User: What chemical problem does the site on the Meiothermus hydrogenase maturation protease pose for this 82-residue minibinder?

Target: MGAVLEMILVAGFGNLLHRDDAFGVRLLERLRDNPELPPEVKLLDAGIGGMHFVQELFSGYRAVVILDALEGQTPGQVRVLQASVTDPRTLPPRVERDMLADLHYAEPGRAMAMAKALDKLPPKAYIVGCVPAVIDLGLGMSPEVENALPIAETKLIKLLKNLLKAEEVGR

Starting binder: SEEEAVEQLIRMLRRDIAIIKELLRRIPSESKNRVLRIALELFEDELAAVEAGDLESYRKRLEERHDLEIGGDGKVYLEITD

Predicted starting complex, target first:
Amino acid sequence: MGAVLEMILVAGFGNLLHRDDAFGVRLLERLRDNPELPPEVKLLDAGIGGMHFVQELFSGYRAVVILDALEGQTPGQVRVLQASVTDPRTLPPRVERDMLADLHYAEPGRAMAMAKALDKLPPKAYIVGCVPAVIDLGLGMSPEVENALPIAETKLIKLLKNLLKAEEVGR
Amino acid sequence: SEEEAVEQLIRMLRRDIAIIKELLRRIPSESKNRVLRIALELFEDELAAVEAGDLESYRKRLEERHDLEIGGDGKVYLEITD
Repeated sequence: MGAVLEMILVAGFGNLLHRDDAFGVRLLERLRDNPELPPEVKLLDAGIGGMHFVQELFSGYRAVVILDALEGQTPGQVRVLQASVTDPRTLPPRVERDMLADLHYAEPGRAMAMAKALDKLPPKAYIVGCVPAVIDLGLGMSPEVENALPIAETKLIKLLKNLLKAEEVGR
Repeated sequence: SEEEAVEQLIRMLRRDIAIIKELLRRIPSESKNRVLRIALELFEDELAAVEAGDLESYRKRLEERHDLEIGGDGKVYLEITD
């Protein structure tokens, strides 16, 4: 019981059929084979299924790290961000409904908002993302985003180790 | 292909709908499960449209899907700090 609640969830979002929108899923698959991956990390291929991610959070995690494409100006740029998630229950009804409509289109921000409304979002939430060069129907990522994968993997491992080191100190 | 992507979407919608229904069983309180009931309605509507061959909503969202939303009034916001 307590050991499960001390784990970190890493969830890959995106669509392998939509060019650079595959970044999060592709990074997740690289992480599976990384010998430096801490054993306290559970990996989830969320893909385009926002509710699959929400359901997984019912297991209880100390932190969650989202892997996804991120808005930005420089294709291939990797960013590590801490998320602050608005509770959709505090929004006007029309806005709340609009937010919930896009859960099935690989929208991790909306999936996190759903989890928060269900009181299942971990207190620490992070994003490791990459700015896409192209999002369109098709297989394969741009060279910029392909080249970003090893960079993002390094930053992700560093983040995970730092999160686990903070827990050791706090004991 | 678009056909493969549409098949993927249908499978995902069916899975997510099943998940929402299971969560509704686990959370019977109407005040606590309201967001699940809204999502169920929206997901079932989208599945019905896609199964009937109406891909207008899917194609619009493919064109609009870019990144996590950051900032702005009335939307879910991910405020970002280093």

Reply: The site mixes nonpolar patches with charged side chains and exposed backbone, so a binder must cover greasy surface while giving polar groups partners in place of water. All structures and outcomes here are computed from models of the complex, not measured. Each variant is compared with the template, the best design so far.

User: What does I27L+L42T+R65Y do to the starting binder?

Reply: The predicted effect is negative. Binder Arg65 forms salt bridges with target Asp21 and Asp68, whereas tyrosine only grazes target Asp102. Binder Thr42 loses target Arg97, while Leu27 stays against target Phe58. Losing the charge pairing is a plausible cause, and the starting design remains the template.

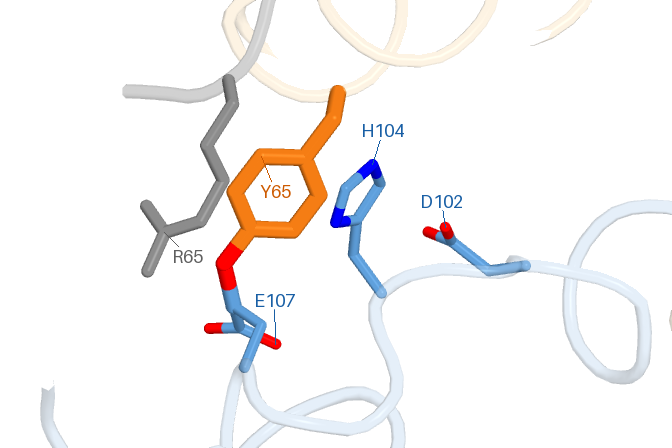
R65Y near target Asp102, His104 and Glu107, with the old side chain gray, the new one orange and target residues blue. The close-ups each come from a single predicted structure, whose polar contacts are dashed; the text counts only contacts that most of the models share.

User: How does D16E+H66Q+Y77R fare?

Reply: The modelled interface improves, making this the template. Binder Glu16 keeps aspartate's hydrogen bonds to the backbone of target Gly50 and Met51 and adds one to His52, probably through its longer reach. Binder Arg77 pairs backbone to backbone with target Ser84, which tyrosine only brushed, and position 66 stays peripheral. No mutation can be credited alone.

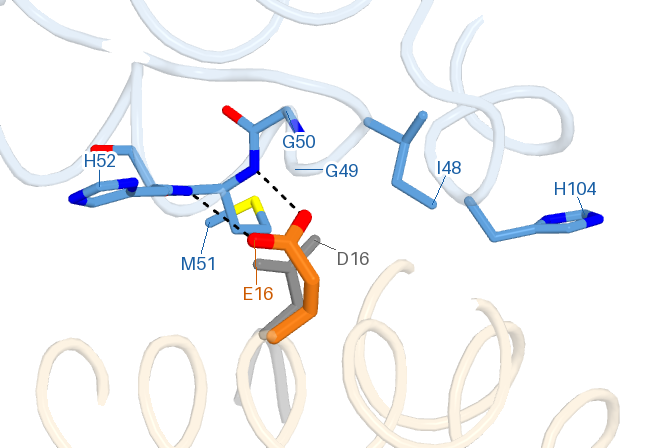
D16E beside target Gly49, Gly50, Met51 and His52.

User: What about V76F+R77Y+D82T?

Reply: The predicted effect is neutral, so the template stays. Binder Phe76 loses valine's contacts with target Val85 and Gly109, Tyr77 gives up the bond to target Ser84, and Thr82 loses aspartate's salt bridge with target Lys155. New contacts elsewhere, including binder Leu9 against target Tyr105, may compensate.

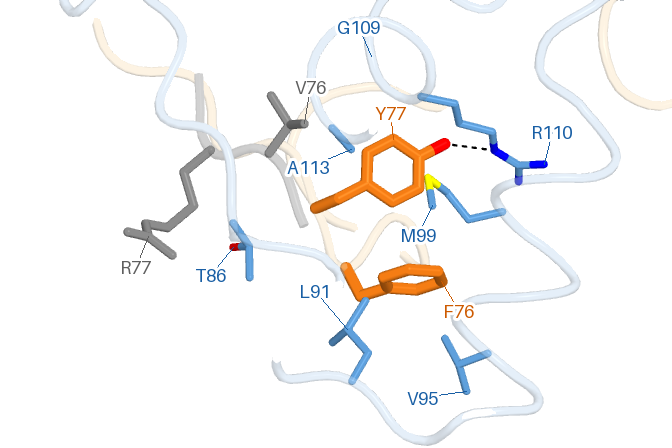
R77Y and V76F with target Thr86, Met99 and Gly109.

User: And E16F+R34H+E79T?

Reply: This is a large predicted loss. Binder Phe16 still lies against target Gly49 and Met51, but its ring cannot make glutamate's hydrogen bonds to the backbone there, a likely cost. Binder His34 replaces a salt bridge to target Glu96 with a hydrogen bond, while Thr79 preserves the backbone pairing with target Gln82.

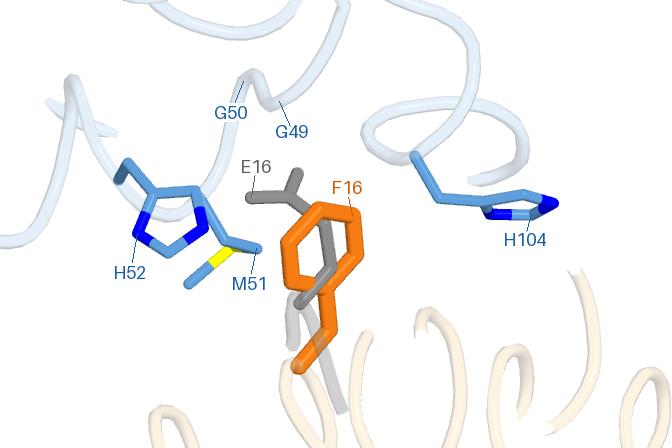
E16F among target Gly49, Gly50, Met51 and His104.

User: What happens with R26K+L42M+I80V?

Reply: The calculation favors it, and it becomes the template. Binder Met42 keeps leucine's contact with target Ala101 and also reaches Leu103, perhaps because its flexible chain adapts to that surface. Binder Val80 touches target Arg79 and Leu81 as isoleucine did, and Lys26 gives up only a faint contact with target Phe58. Their contributions cannot be separated.

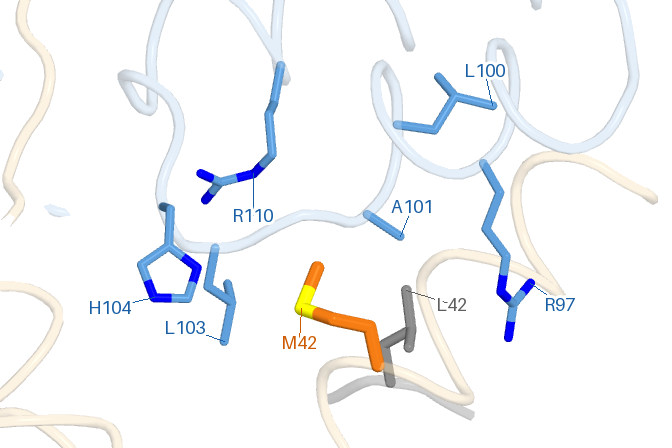
L42M with target Arg97, Leu100, Ala101 and Leu103.

User: What does F43T do alone?

Reply: Its predicted effect is positive, and it is carried forward. The binder's phenylalanine rested against target Met51, while the smaller threonine only skims target His104 and Arg110. Binder Glu16 gains a salt bridge to that arginine, though it loses its bond to target His52. Removing the ring may make room for the charges to pair.

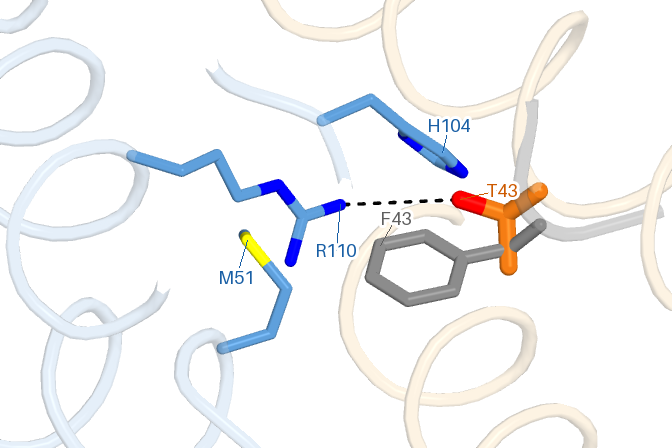
F43T near target Met51, His104 and Arg110.

User: How about E22R+Q66H+E79R?

Reply: The modelled interface deteriorates. Binder Arg22 gains a hydrogen bond to target Gln55 and His66 meets target Ala69, but Arg79 loses the backbone pairing with target Gln82. The binder also shifts, parting its Glu16 from target Arg110. These losses seem to outweigh the additions.

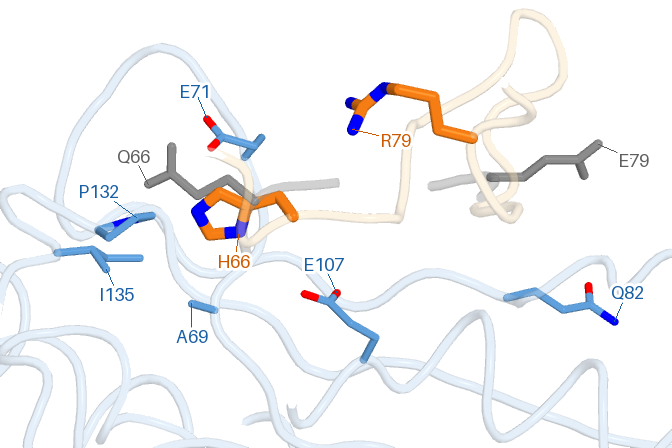
Q66H and E79R with target Ala69, Glu71 and Gln82.

User: What comes of E41L+Q66N+L68M?

Reply: The prediction is essentially unchanged, and the template is kept. Binder Leu41 forfeits glutamate's salt bridge with target Arg97. Binder Met68 settles against target Pro108, Gly109 and Ile127, which leucine only brushed, and the binder's Asn66 makes glancing contacts. Closer packing may offset the lost charge pair.

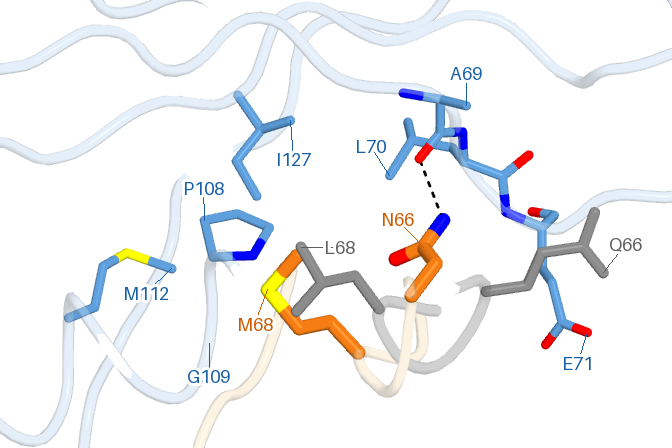
L68M and Q66N with target Glu71, Pro108, Gly109 and Ile127.

User: And E46L+L62K+R65T?

Reply: The calculation strongly disfavors it. Binder Thr65 touches target Glu107 instead of bridging to Asp21 and Asp68. Binder Leu46 cannot make glutamate's hydrogen bond to target His104, and Lys62 loses leucine's contact with target His18. Any of these may contribute, though removing the binder's Arg65 again accompanies a loss.

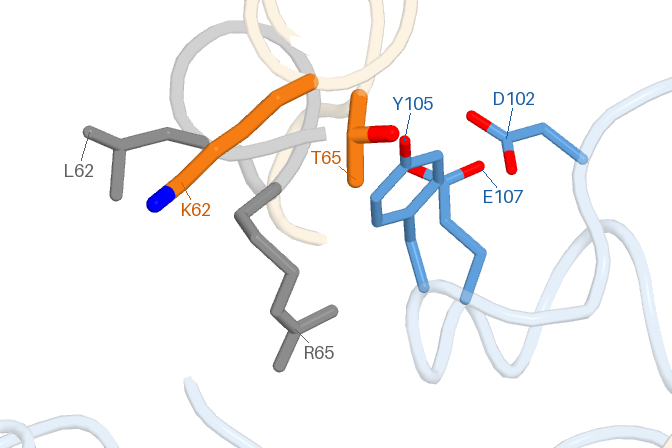
R65T and L62K with target Asp102, Tyr105 and Glu107.

User: How does A39L+E41Q+V80L compare?

Reply: It is a predicted loss. Binder Leu39 extends beyond alanine's partner, target Met114, to Met51 and Arg110, and binder Glu16 loses its bond to target Gly50. The added bulk may disturb that polar cluster. Binder Gln41 also drops the salt bridge to target Arg97, while Leu80 adds contact with target Arg79.

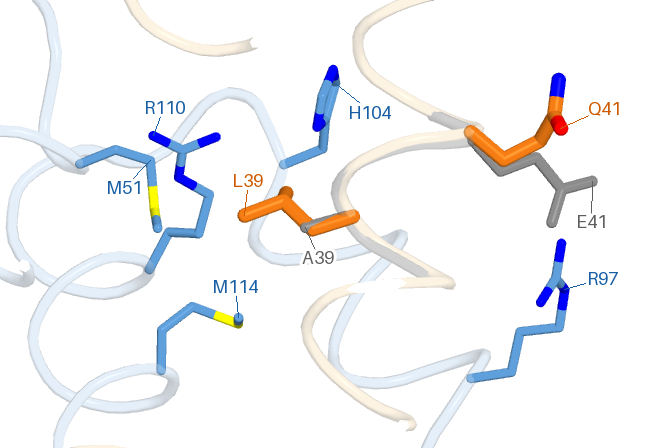
A39L and E41Q with target Met51, Arg97, Arg110 and Met114.

User: What about E22Q+I70T+L78F?

Reply: The modelled interface holds about level, so none is adopted. Binder Phe78 covers target Leu81, Ala83 and Ile127 just as leucine does, suggesting that this nonpolar patch accepts either. Binder Gln22 gains a hydrogen bond to target Gln55, while the smaller, polar Thr70 loses touch with target Leu81.

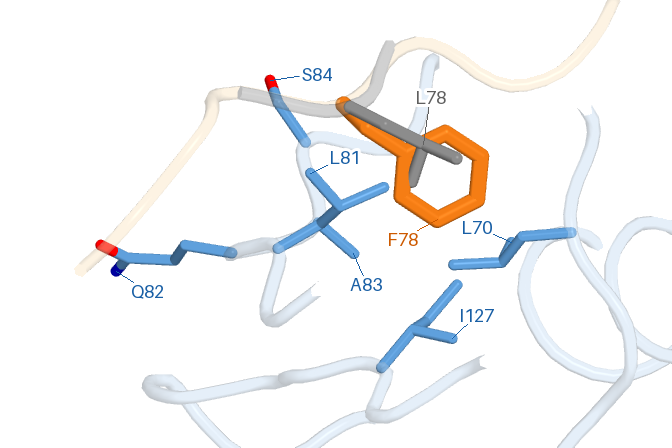
L78F beside target Leu81, Ala83 and Ile127.

User: What does E16D+M42L+Q66H do?

Reply: The predicted effect is negative. Binder Asp16 still touches target Met51 but lacks glutamate's backbone hydrogen bonds and its salt bridge to target Arg110. The charge is the same, so reach probably matters. Binder Leu42 also loses target Leu100 and His104, which clouds the attribution, while position 66 remains marginal.

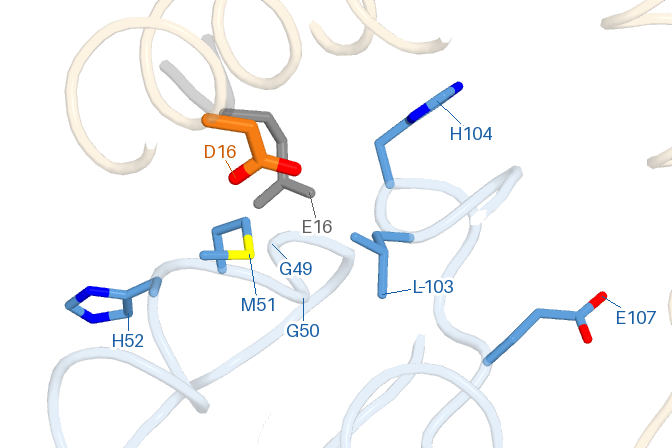
E16D near target Gly50, Met51, His52 and Glu107.

User: And A5I+R65V+K75V?

Reply: The modelled interface deteriorates sharply. Binder Val65 loses the salt bridges to target Asp21 and Asp68. Binder Val75 keeps its backbone bond to target Thr86 but loses lysine's bridge to Asp102. The binder shifts, and its Ile5 meets target Leu137. Depriving these aspartates of positive partners is the likely cost.

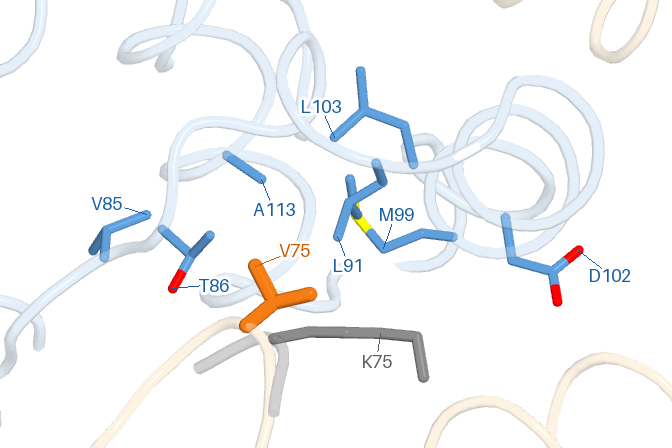
K75V with target Thr86, Met99 and Asp102.

User: What is the effect of L62R alone?

Reply: There is no appreciable predicted change, and the template keeps leucine. Binder Arg62 lies against target His18 as leucine does, so the hydrocarbon stem of arginine may serve the same purpose.

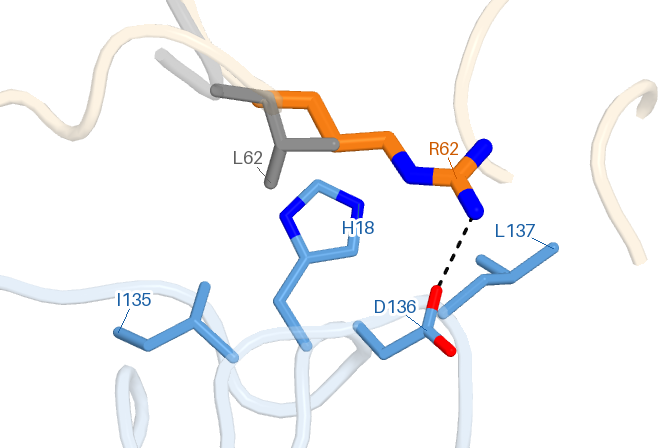
L62R near target His18, Ile135 and Asp136.

User: And M12F alone?

Reply: It is disfavored by the calculation. Binder Phe12 contacts target Ile48 and Gly49, like methionine, but binder Gln8, a helical turn away, loses target Asn15, Leu17 and Ile48. The rigid ring may fit this loop less well than a flexible chain.

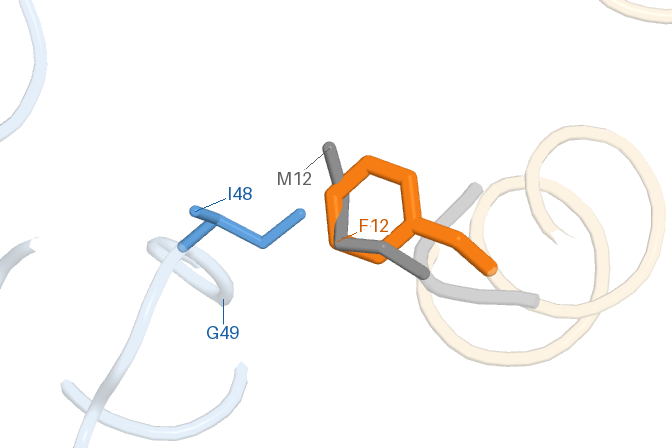
M12F beside target Ile48 and Gly49.

User: How does M42L+L62F+D67K fare?

Reply: It gives a predicted gain and becomes the template. Binder Asp67 hardly engaged the target, whereas lysine forms a salt bridge with target Glu71 and lies along Ala69, Leu70, Pro132 and Ile135. Binder Phe62 adds contact with target Ile48 and a backbone hydrogen bond to His18. Either could help, even as binder Leu42 loses target Arg97 and Leu100. Binder Gln8 sheds the same contacts as with M12F, so those alone probably do not explain that earlier loss.

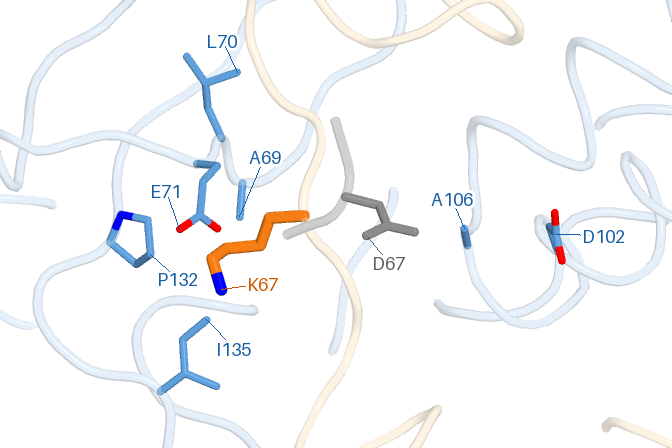
D67K among target Ala69, Leu70, Glu71, Pro132 and Ile135.

User: What about V35T?

Reply: The predicted effect is neutral, and valine stays. The similarly shaped binder Thr35 retains target Leu100, Met114 and Ala117, loses Leu118 and hydrogen-bonds to Glu96. That bond may repay the cost of placing a hydroxyl on a greasy patch.

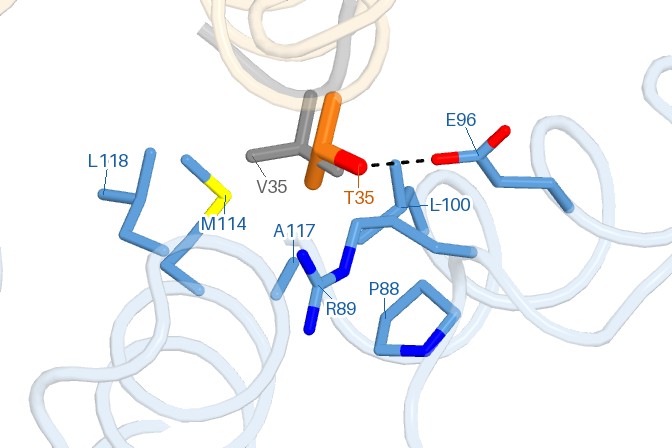
V35T with target Glu96, Leu100, Met114, Ala117 and Leu118.

User: What happens with L42F+R61G+E79D?

Reply: The predicted effect is strongly negative. Binder Phe42 trades target His104 for Arg97, Gly61 loses arginine's contact with target Tyr105, and binder Asp79 keeps the backbone bond to target Gln82. These changes do not clearly explain so large a loss, though glycine may destabilize its helix and the ring may fit poorly.

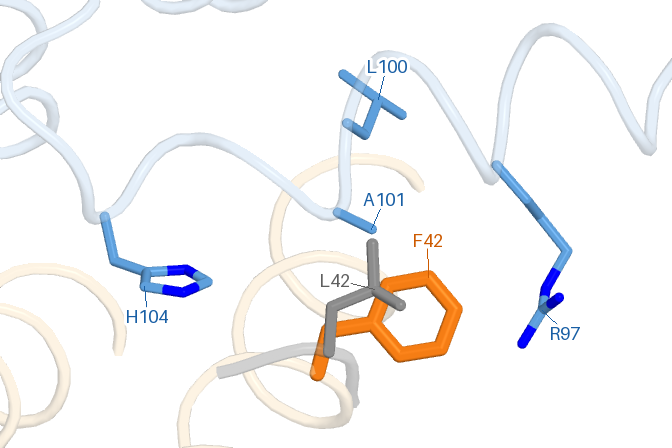
L42F near target Arg97, Leu100, Ala101 and His104.

User: Which design is best overall?

Reply: The calculation favors this one by a wide margin over the start: SEEEAVEQLIRMLRREIAIIKELLRKIPSESKNRVLRIALELTEDELAAVEAGDLESYRKRFEERQKLEIGGDGKVRLEVTD

It carries D16E+R26K+F43T+L62F+H66Q+D67K+Y77R+I80V, with position 42 back at leucine.

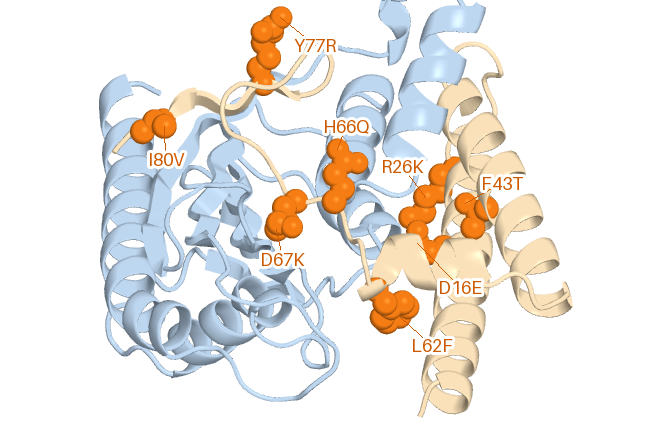
The final complex, with the target pale blue, the binder pale orange and side chains that differ from the start as orange spheres.

User: What does this target want from a binder?

Reply: The predictions favor well-placed charges, although most of the evidence comes from combined mutations. Binder Glu16 reaches both the backbone of target Gly50 and Met51 and the charge of Arg110, apparently helped by a small residue at binder position 43. Positive binder residues meet the target's acids: Arg65 pairs with target Asp21 and Asp68, Lys67 with target Glu71, and Lys75 with target Asp102.

Around these, the favored design places binder Met12 and Phe62 against target Ile48, and binder Val35 and Leu78 on nonpolar patches. Binder position 42 appears in favored variants as either leucine or methionine. The binder's residues 75, 77, 79 and 81 pair with the target through their backbone.

The predictions argue against replacing binder Arg65, shortening Glu16 or removing its charge, and placing phenylalanine at position 12 or 43. More tentatively, they disfavor extra bulk at binder positions 39 and 42, and glycine at 61.